Target, a DUF7718 domain-containing protein from unclassified Candidatus Micrarchaeota (possibly just one domain of it): MEKKKGKIVVSDGAIIHWEKEFAGRPPKMVGFSVSLVASGLKGGPCVWRADTSHGFAHEHQEWNGLRIPLRGKDYNKLYENCLEKISENHRRYMELFKEKRQEK

Starting antibody Fv: VH: QVQLVQSGAEVKKPGASVKVSCKAFGYIGSLYLIHWVRQAPGQGLEWVGWIHRRLRVARYAQKFQGRVTMTRDTSISTAYMELSRLRSDDTAVYYCARGENEEDPDILAYWGQGTMVTVSS VL: DIQMTQSPSSVSASVGDRVTIACQASQSEIEILNWYQQRPGKAPQLLIYKASSLASGVPSRFSGSGSGTDFTLTINSLQPEDFATYYCQQSYLNLLTFGGGTKLEIK

The site had two parts. Strands contributed Lys4, Lys5, the stretch from Lys7 to Ser11, Trp18 and Lys20, with Asp12 in an adjoining loop. A helical surface contributed Tyr79, Leu83 and Ser87, along with the acidic Glu80, Glu84 and Glu88.

Binder residues carry the prefix H: for the heavy chain or L: for the light chain, and target residues have no prefix. Numbering is sequential along each chain and follows no antibody scheme. All structures and binding effects here came from computation, not from measurement. Each trial edited the working design, meaning the best one up to that point.

## Trial 1: L:Asn94

The first edit changed L:asparagine 94 to histidine in CDR-L3, where the asparagine hydrogen-bonded to the backbone of Val9. Predicted affinity fell sharply, and the edit was dropped. The variant could not be placed reliably on the target, so its contacts were unknown. A rigid ring may have been a poor substitute for an amide beside the strand backbone.

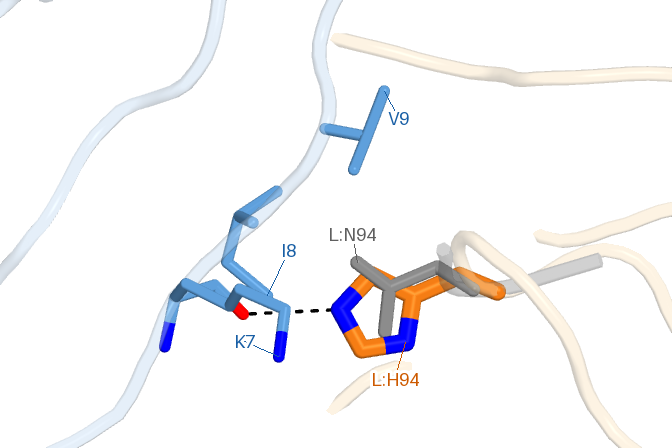
L:Asparagine 94 to histidine near Lys7, Ile8 and Val9, with the old side chain gray, the new one orange and target residues blue. These views use one predicted model apiece and draw its polar contacts as dashes; a bond that most other predictions lack is treated as absent in the text.

## Trial 2: L:Glu31

Changing L:glutamate 31 to arginine reversed a CDR-L1 charge that formed a salt bridge with Lys7. Predicted affinity stayed about level, and the glutamate was retained. Arginine only grazed Lys7, and H:Arg59 lost contact with Ser11. The salt bridge was apparently worth little, as is common for ion pairs exposed to water.

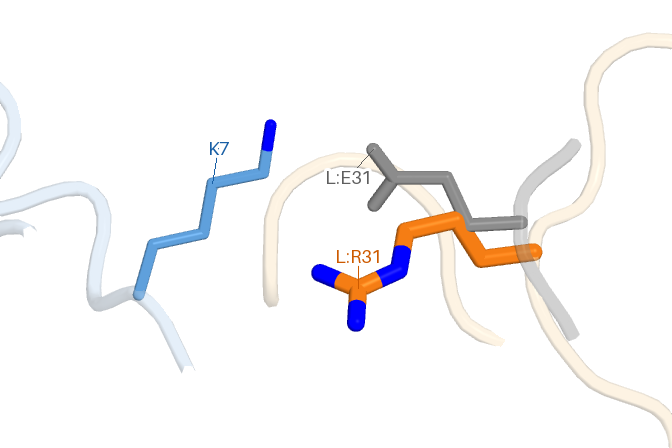
L:Glutamate 31 to arginine, shown with Lys7.

## Trial 3: H:Glu102

In CDR-H3, the edit of H:glutamate 102 to phenylalanine replaced a residue that lay against Trp18 and paired with Lys20. It was predicted to destabilize the complex greatly and was discarded. No dependable bound structure emerged, but removing the charge partner of Lys20 was a plausible cause.

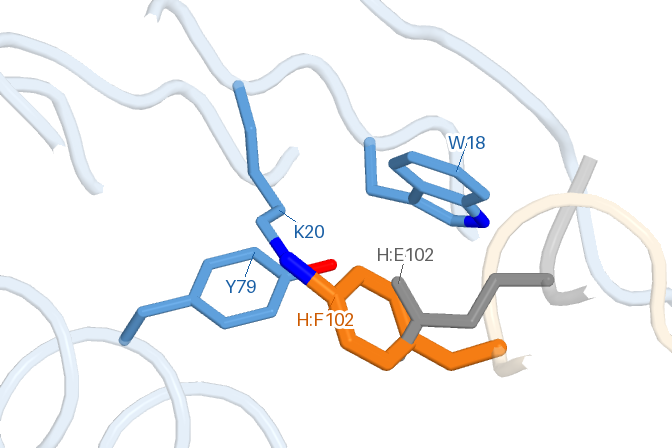
H:Glutamate 102 to phenylalanine, with Trp18, Lys20 and Tyr79.

## Trial 4: H:Leu55

Editing H:leucine 55 to valine shortened a CDR-H2 side chain that rested on Leu83 and Ser87. Predicted affinity fell, so leucine stayed. Valine still met Ser87 but no longer reached Leu83, suggesting that this position needed length as well as hydrophobicity.

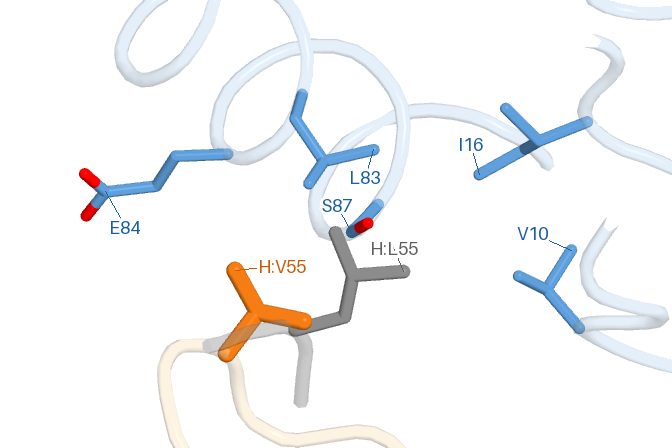
H:Leucine 55 to valine among Val10, Ile16, Leu83, Glu84 and Ser87.

## Trial 5: H:Ile28

This trial changed H:isoleucine 28 to threonine, at a CDR-H1 position with no lasting target contact. The edit was predicted to stabilize the complex and entered the working design.

Threonine made no lasting contact either. Elsewhere, H:Arg54 gained a hydrogen bond to the Glu80 backbone, while H:Leu31 lost Leu83 and H:Arg56 lost its salt bridge with Glu88. The loops may have settled differently, but the contacts did not clearly explain the gain.

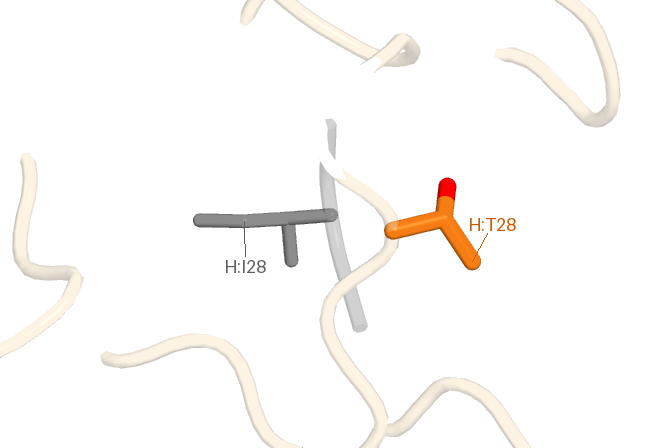
H:Isoleucine 28 to threonine, with no target residue near enough to draw.

## Trial 6: H:Leu55

The edit of H:leucine 55 to lysine put a charge where leucine now touched Ile16 and Leu83 and made a backbone hydrogen bond to Ser87. A large fall in predicted affinity ruled it out. Lysine merely brushed Ser87 and Glu88. Although H:Leu31 regained Leu83, both H:Arg54 and H:Arg56 lost helix contacts. A charged group probably suited this hydrophobic patch poorly, despite the glutamates nearby.

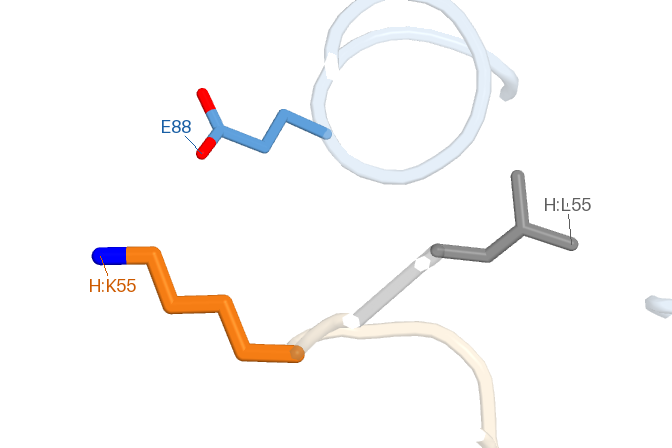
H:Leucine 55 to lysine near Glu88, with the old binder overlaid on the new pose.

## Trial 7: H:Arg56

Next came H:arginine 56 to serine in CDR-H2, where the arginine formed a salt bridge with Glu84. This was predicted to destabilize the complex and was not kept. Serine made only glancing contact with Ser87. H:Arg54 lost Leu83 and H:Leu55 lost Ile16, though H:Leu31 picked up Tyr79 and Leu83. Less positive charge beside the acidic helix was a likely reason for the decline.

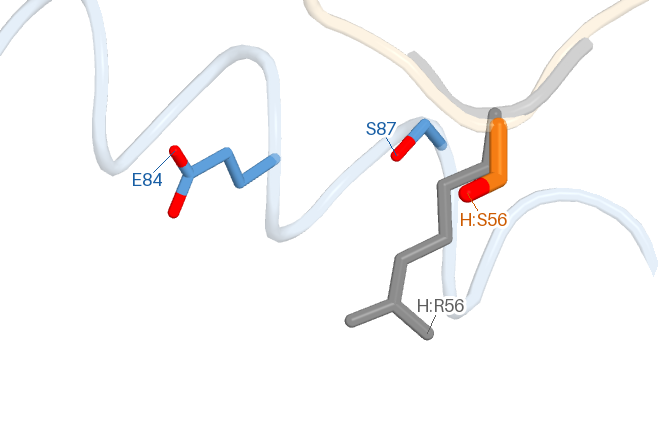
H:Arginine 56 to serine, with Glu84 and Ser87.

## Trial 8: L:Asn94

Changing L:asparagine 94 to tyrosine put a large aromatic group in place of the amide bonded to the Val9 backbone. Predicted affinity fell, leaving the working design unchanged. Tyrosine leaned on Lys7 without making that bond. H:Leu31 and H:Leu55 gained helix contacts, while H:Arg54 lost some and H:His52 left Ile8. The new packing apparently could not make up for the lost hydrogen bonding.

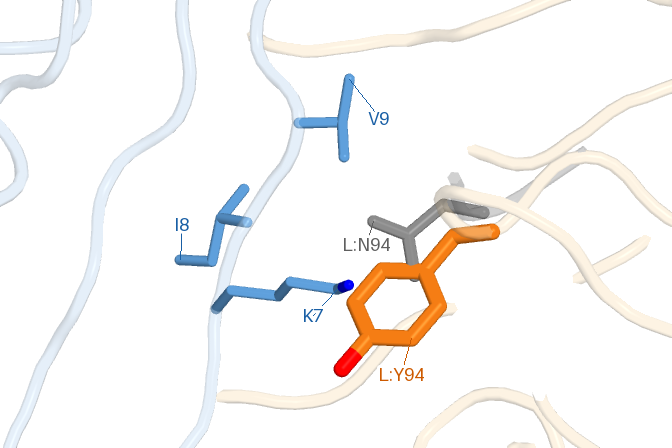
L:Asparagine 94 to tyrosine beside Lys7, Ile8 and Val9.

## Trial 9: H:Tyr32, H:Arg54 and L:Leu93

Three edits came together: H:tyrosine 32 to threonine, H:arginine 54 to glutamate and L:leucine 93 to isoleucine. The CDR-H1 tyrosine hydrogen-bonded to Glu80, the CDR-H2 arginine paired with Glu80 and Glu84 and bonded to the Glu80 backbone, and both touched Leu83. The CDR-L3 leucine lay against Val9.

The set was predicted to destabilize the complex severely and was rejected. H:Thr32 had no stable contact, H:Glu54 sat near the like-charged Glu80, and L:Ile93 kept Val9, while H:Arg56 regained Glu88. Repulsion probably contributed, but no single edit could be blamed.

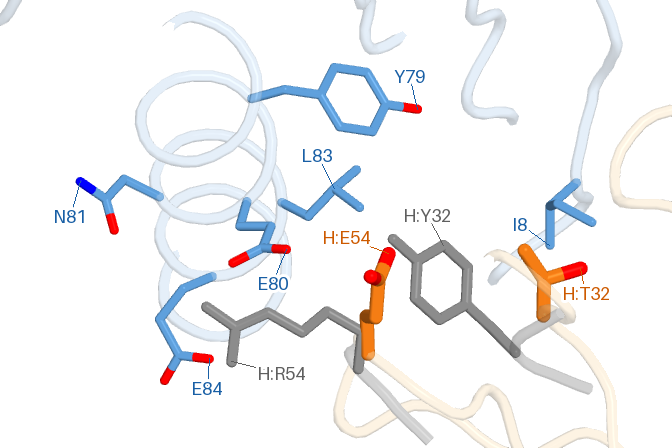
H:Arginine 54 to glutamate and H:tyrosine 32 to threonine, with target residues including Tyr79, Glu80, Leu83 and Glu84.

## Trial 10: H:Arg54

A single edit, H:arginine 54 to asparagine, neutralized the residue that bridged Glu80 and Glu84 and touched Leu83. Predicted affinity fell, and arginine remained. Asparagine hydrogen-bonded to Glu80 but lost the salt bridges and Leu83, and H:Leu55 lost Ile16. New contacts from H:Ser30 to Glu80 and from H:Leu31 to Trp18 and Tyr79 did not compensate, suggesting that the acidic helix preferred a positive partner.

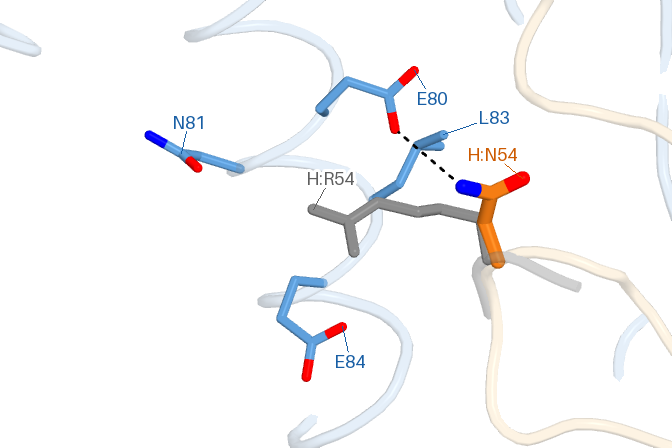
H:Arginine 54 to asparagine, with Glu80, Asn81, Leu83 and Glu84.

## Trial 11: L:Asn94

Editing L:asparagine 94 to glutamine added one methylene to the side chain bonded to the Val9 backbone. Predicted affinity rose, and glutamine joined H:Thr28 in the working design.

Glutamine hydrogen-bonded to the backbones of both Lys7 and Val9 and nestled against them and Ile8. Its extra reach probably let the amide engage the strand more fully. Elsewhere, H:Glu102 gained a hydrogen bond to Tyr79, H:Leu31 met Leu83 and H:Leu55 met Glu84. H:His52 lost Ile8, and H:Arg54 kept only its salt bridges.

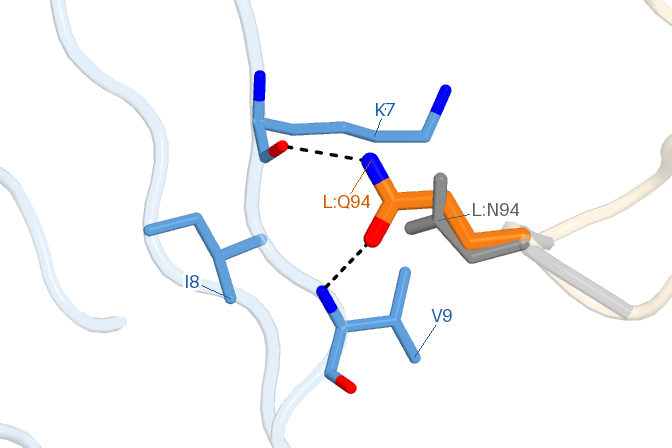
L:Asparagine 94 to glutamine alongside Lys7, Ile8 and Val9.

## Trial 12: L:Gln94

The edit of L:glutamine 94 to phenylalanine exchanged the amide bonded to Lys7 and Val9 for a nonpolar ring. It was predicted to destabilize the complex strongly, so glutamine stayed. Phenylalanine touched only Lys7, while H:Leu31 lost Leu83 and H:Glu102 lost its bond to Tyr79. As with histidine and tyrosine, a ring seemed unable to reproduce an amide's bonding to this backbone.

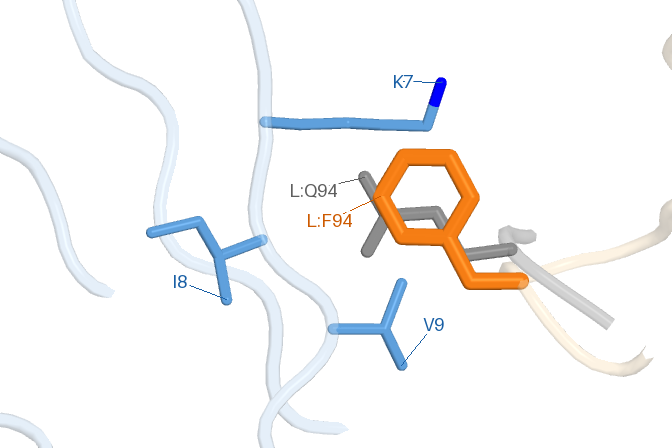
L:Glutamine 94 to phenylalanine, with Lys7, Ile8 and Val9.

## Trial 13: H:Arg54

Changing H:arginine 54 to lysine offered a different cation to its salt-bridge partners, Glu80 and Glu84. Predicted affinity was essentially unchanged, and the working design kept arginine. Lysine made only faint contact with either glutamate. Set beside the asparagine result, this suggested that positive charge mattered more here than exact salt-bridge geometry.

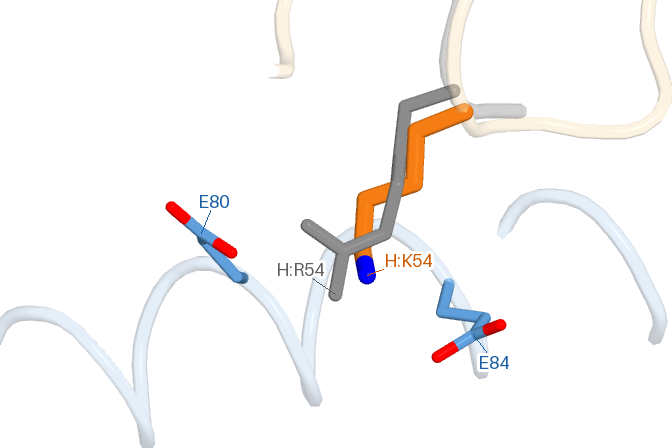
H:Arginine 54 to lysine near Glu80 and Glu84.

## Trial 14: H:Leu31, H:Leu55 and H:Arg59

This trial combined H:leucine 31 to isoleucine, H:leucine 55 to valine and H:arginine 59 to glutamate. In CDR-H1, H:Leu31 touched Tyr79 and Leu83. In CDR-H2, H:Leu55 touched Leu83, Glu84 and Ser87, while H:Arg59 bonded to the Val9 backbone, lay against Ser11 and paired with Asp12.

Predicted affinity fell steeply, and all three edits were discarded. The modelled pose was too uncertain to read. Valine had already been unfavorable alone, and an acid near Asp12 may have added repulsion, but the contributions could not be separated.

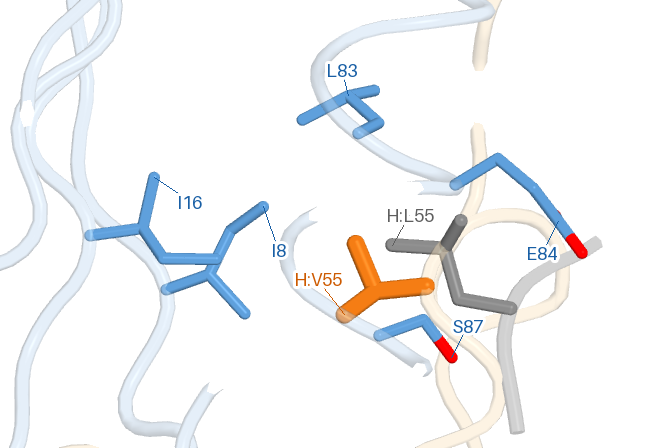
H:Leucine 55 to valine, with Ile8, Ile16, Leu83, Glu84 and Ser87.

## Trial 15: H:Trp50

Editing H:tryptophan 50 to leucine shrank a CDR-H2 residue that by now only skimmed Ile8 and Val9. The change was predicted to destabilize the complex and was dropped. Leucine held no stable target contact. H:Arg59 lost Ser11 and traded its hydrogen bond to Val9 for simple packing, while H:His52 and H:Leu55 reached Ile8. The large indole may have served mainly to position its neighbors.

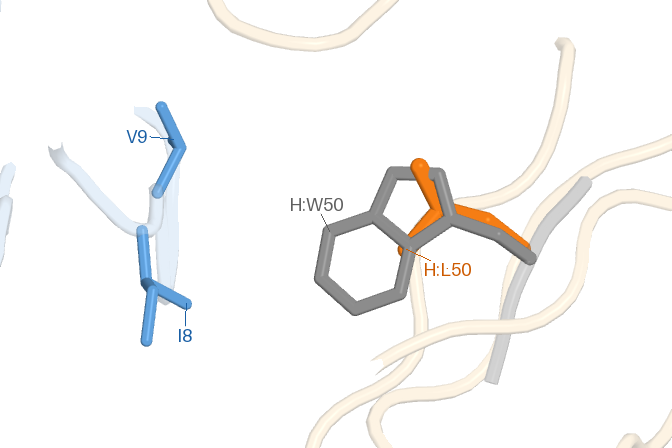
H:Tryptophan 50 to leucine, shown with Ile8 and Val9.

## Trial 16: H:Glu102

The edit of H:glutamate 102 to tyrosine replaced a side chain that touched Trp18, paired with Lys20 and hydrogen-bonded to Tyr79. The fall in predicted affinity was large, and glutamate was retained. Tyrosine lay against Lys4 and Trp18 but made neither polar interaction. H:Glu103 lost Lys4 and Trp18, and H:Leu31 lost Leu83. Together with the phenylalanine result, this implied that aromatic packing could not replace the carboxylate.

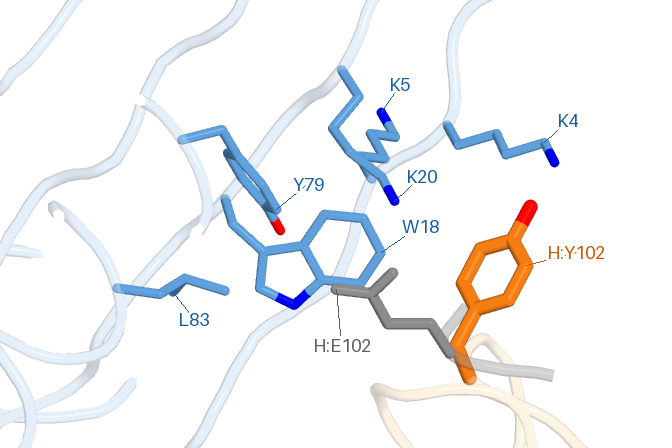
H:Glutamate 102 to tyrosine, with target residues including Lys4, Trp18, Lys20 and Tyr79.

## Trial 17: H:Leu55

Changing H:leucine 55 to glycine removed the side chain resting on Leu83, Glu84 and Ser87. Predicted affinity fell, and leucine again stayed. Glycine had no persistent contact, H:Glu102 lost its bond to Tyr79, and H:Glu103 left Trp18. H:Trp50 and H:His52 settled on Ile8 and H:Arg53 paired with Glu80, apparently without offsetting the missing packing.

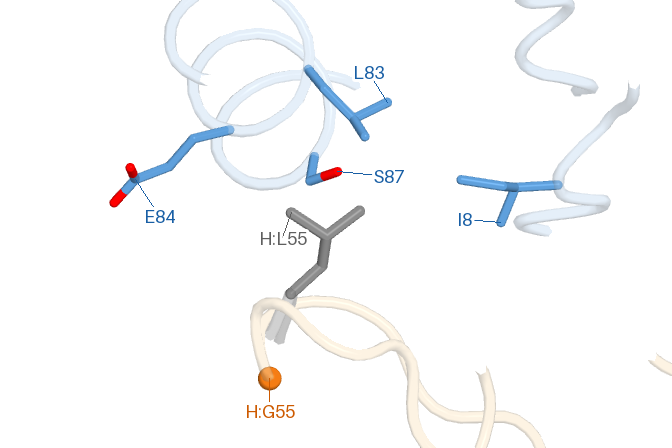
H:Leucine 55 to glycine among Ile8, Leu83, Glu84 and Ser87.

## Trial 18: H:Glu100, H:Ala109 and L:Leu93

The edits were H:glutamate 100 to glutamine, H:alanine 109 to aspartate and L:leucine 93 to lysine. The first two residues, in CDR-H3, had no lasting target contact, while the leucine touched Val9 and Leu41. Together the edits were predicted to stabilize the complex, and all were carried forward.

Neither new CDR-H3 residue engaged the target steadily, the lysine only grazed Val9, and L:Gln94 lost its packing against Lys7. These contacts did not explain the gain. A change in loop shape or charge distribution was possible, but no edit could be credited alone.

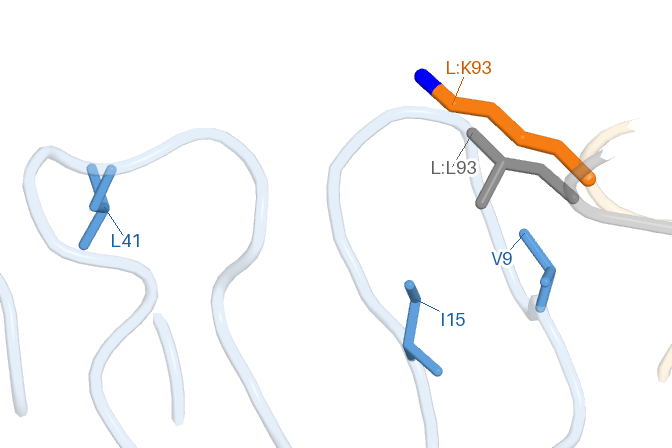
L:Leucine 93 to lysine, with Val9, Ile15 and Leu41.

The best design overall was: VH: QVQLVQSGAEVKKPGASVKVSCKAFGYTGSLYLIHWVRQAPGQGLEWVGWIHRRLRVARYAQKFQGRVTMTRDTSISTAYMELSRLRSDDTAVYYCARGQNEEDPDILDYWGQGTMVTVSS VL: DIQMTQSPSSVSASVGDRVTIACQASQSEIEILNWYQQRPGKAPQLLIYKASSLASGVPSRFSGSGSGTDFTLTINSLQPEDFATYYCQQSYKQLLTFGGGTKLEIK

It carried H:Thr28, H:Gln100, H:Asp109, L:Lys93 and L:Gln94. Its predicted affinity was far above that of the starting design, and its interface was modelled with confidence.

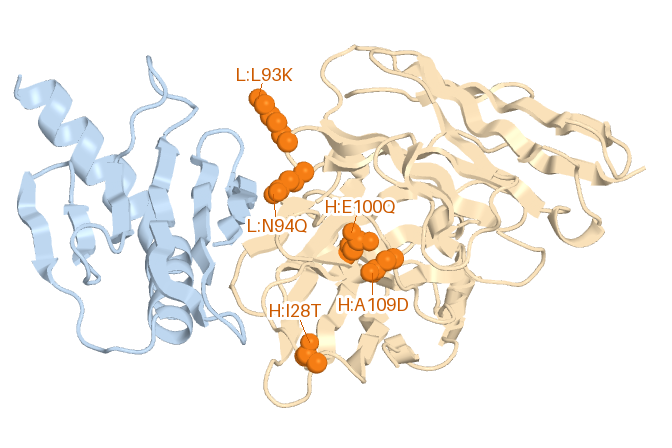
The whole final complex, with the target pale blue, the binder pale orange and side chains that differ from the start as orange spheres.

Along the strands, the predictions favored polar groups matched to specific partners. L:Gln94 bonded to the Lys7 and Val9 backbones and outperformed the shorter asparagine. H:Glu102 supplied a carboxylate for Lys20 and Tyr79. H:Arg59 linked Val9 to Asp12, perhaps supported by the bulky H:Trp50, although that arginine was never edited alone.

On the helix, the predictions favored a hydrophobic residue long enough to reach Leu83, namely H:Leu55, flanked by positive charge: arginine or lysine at H:54, and arginine over serine at H:56. They argued against rings at L:94, aromatics at H:102, a shorter side chain or lysine at H:55, leucine at H:50, and loss of positive charge beside the helix's glutamates.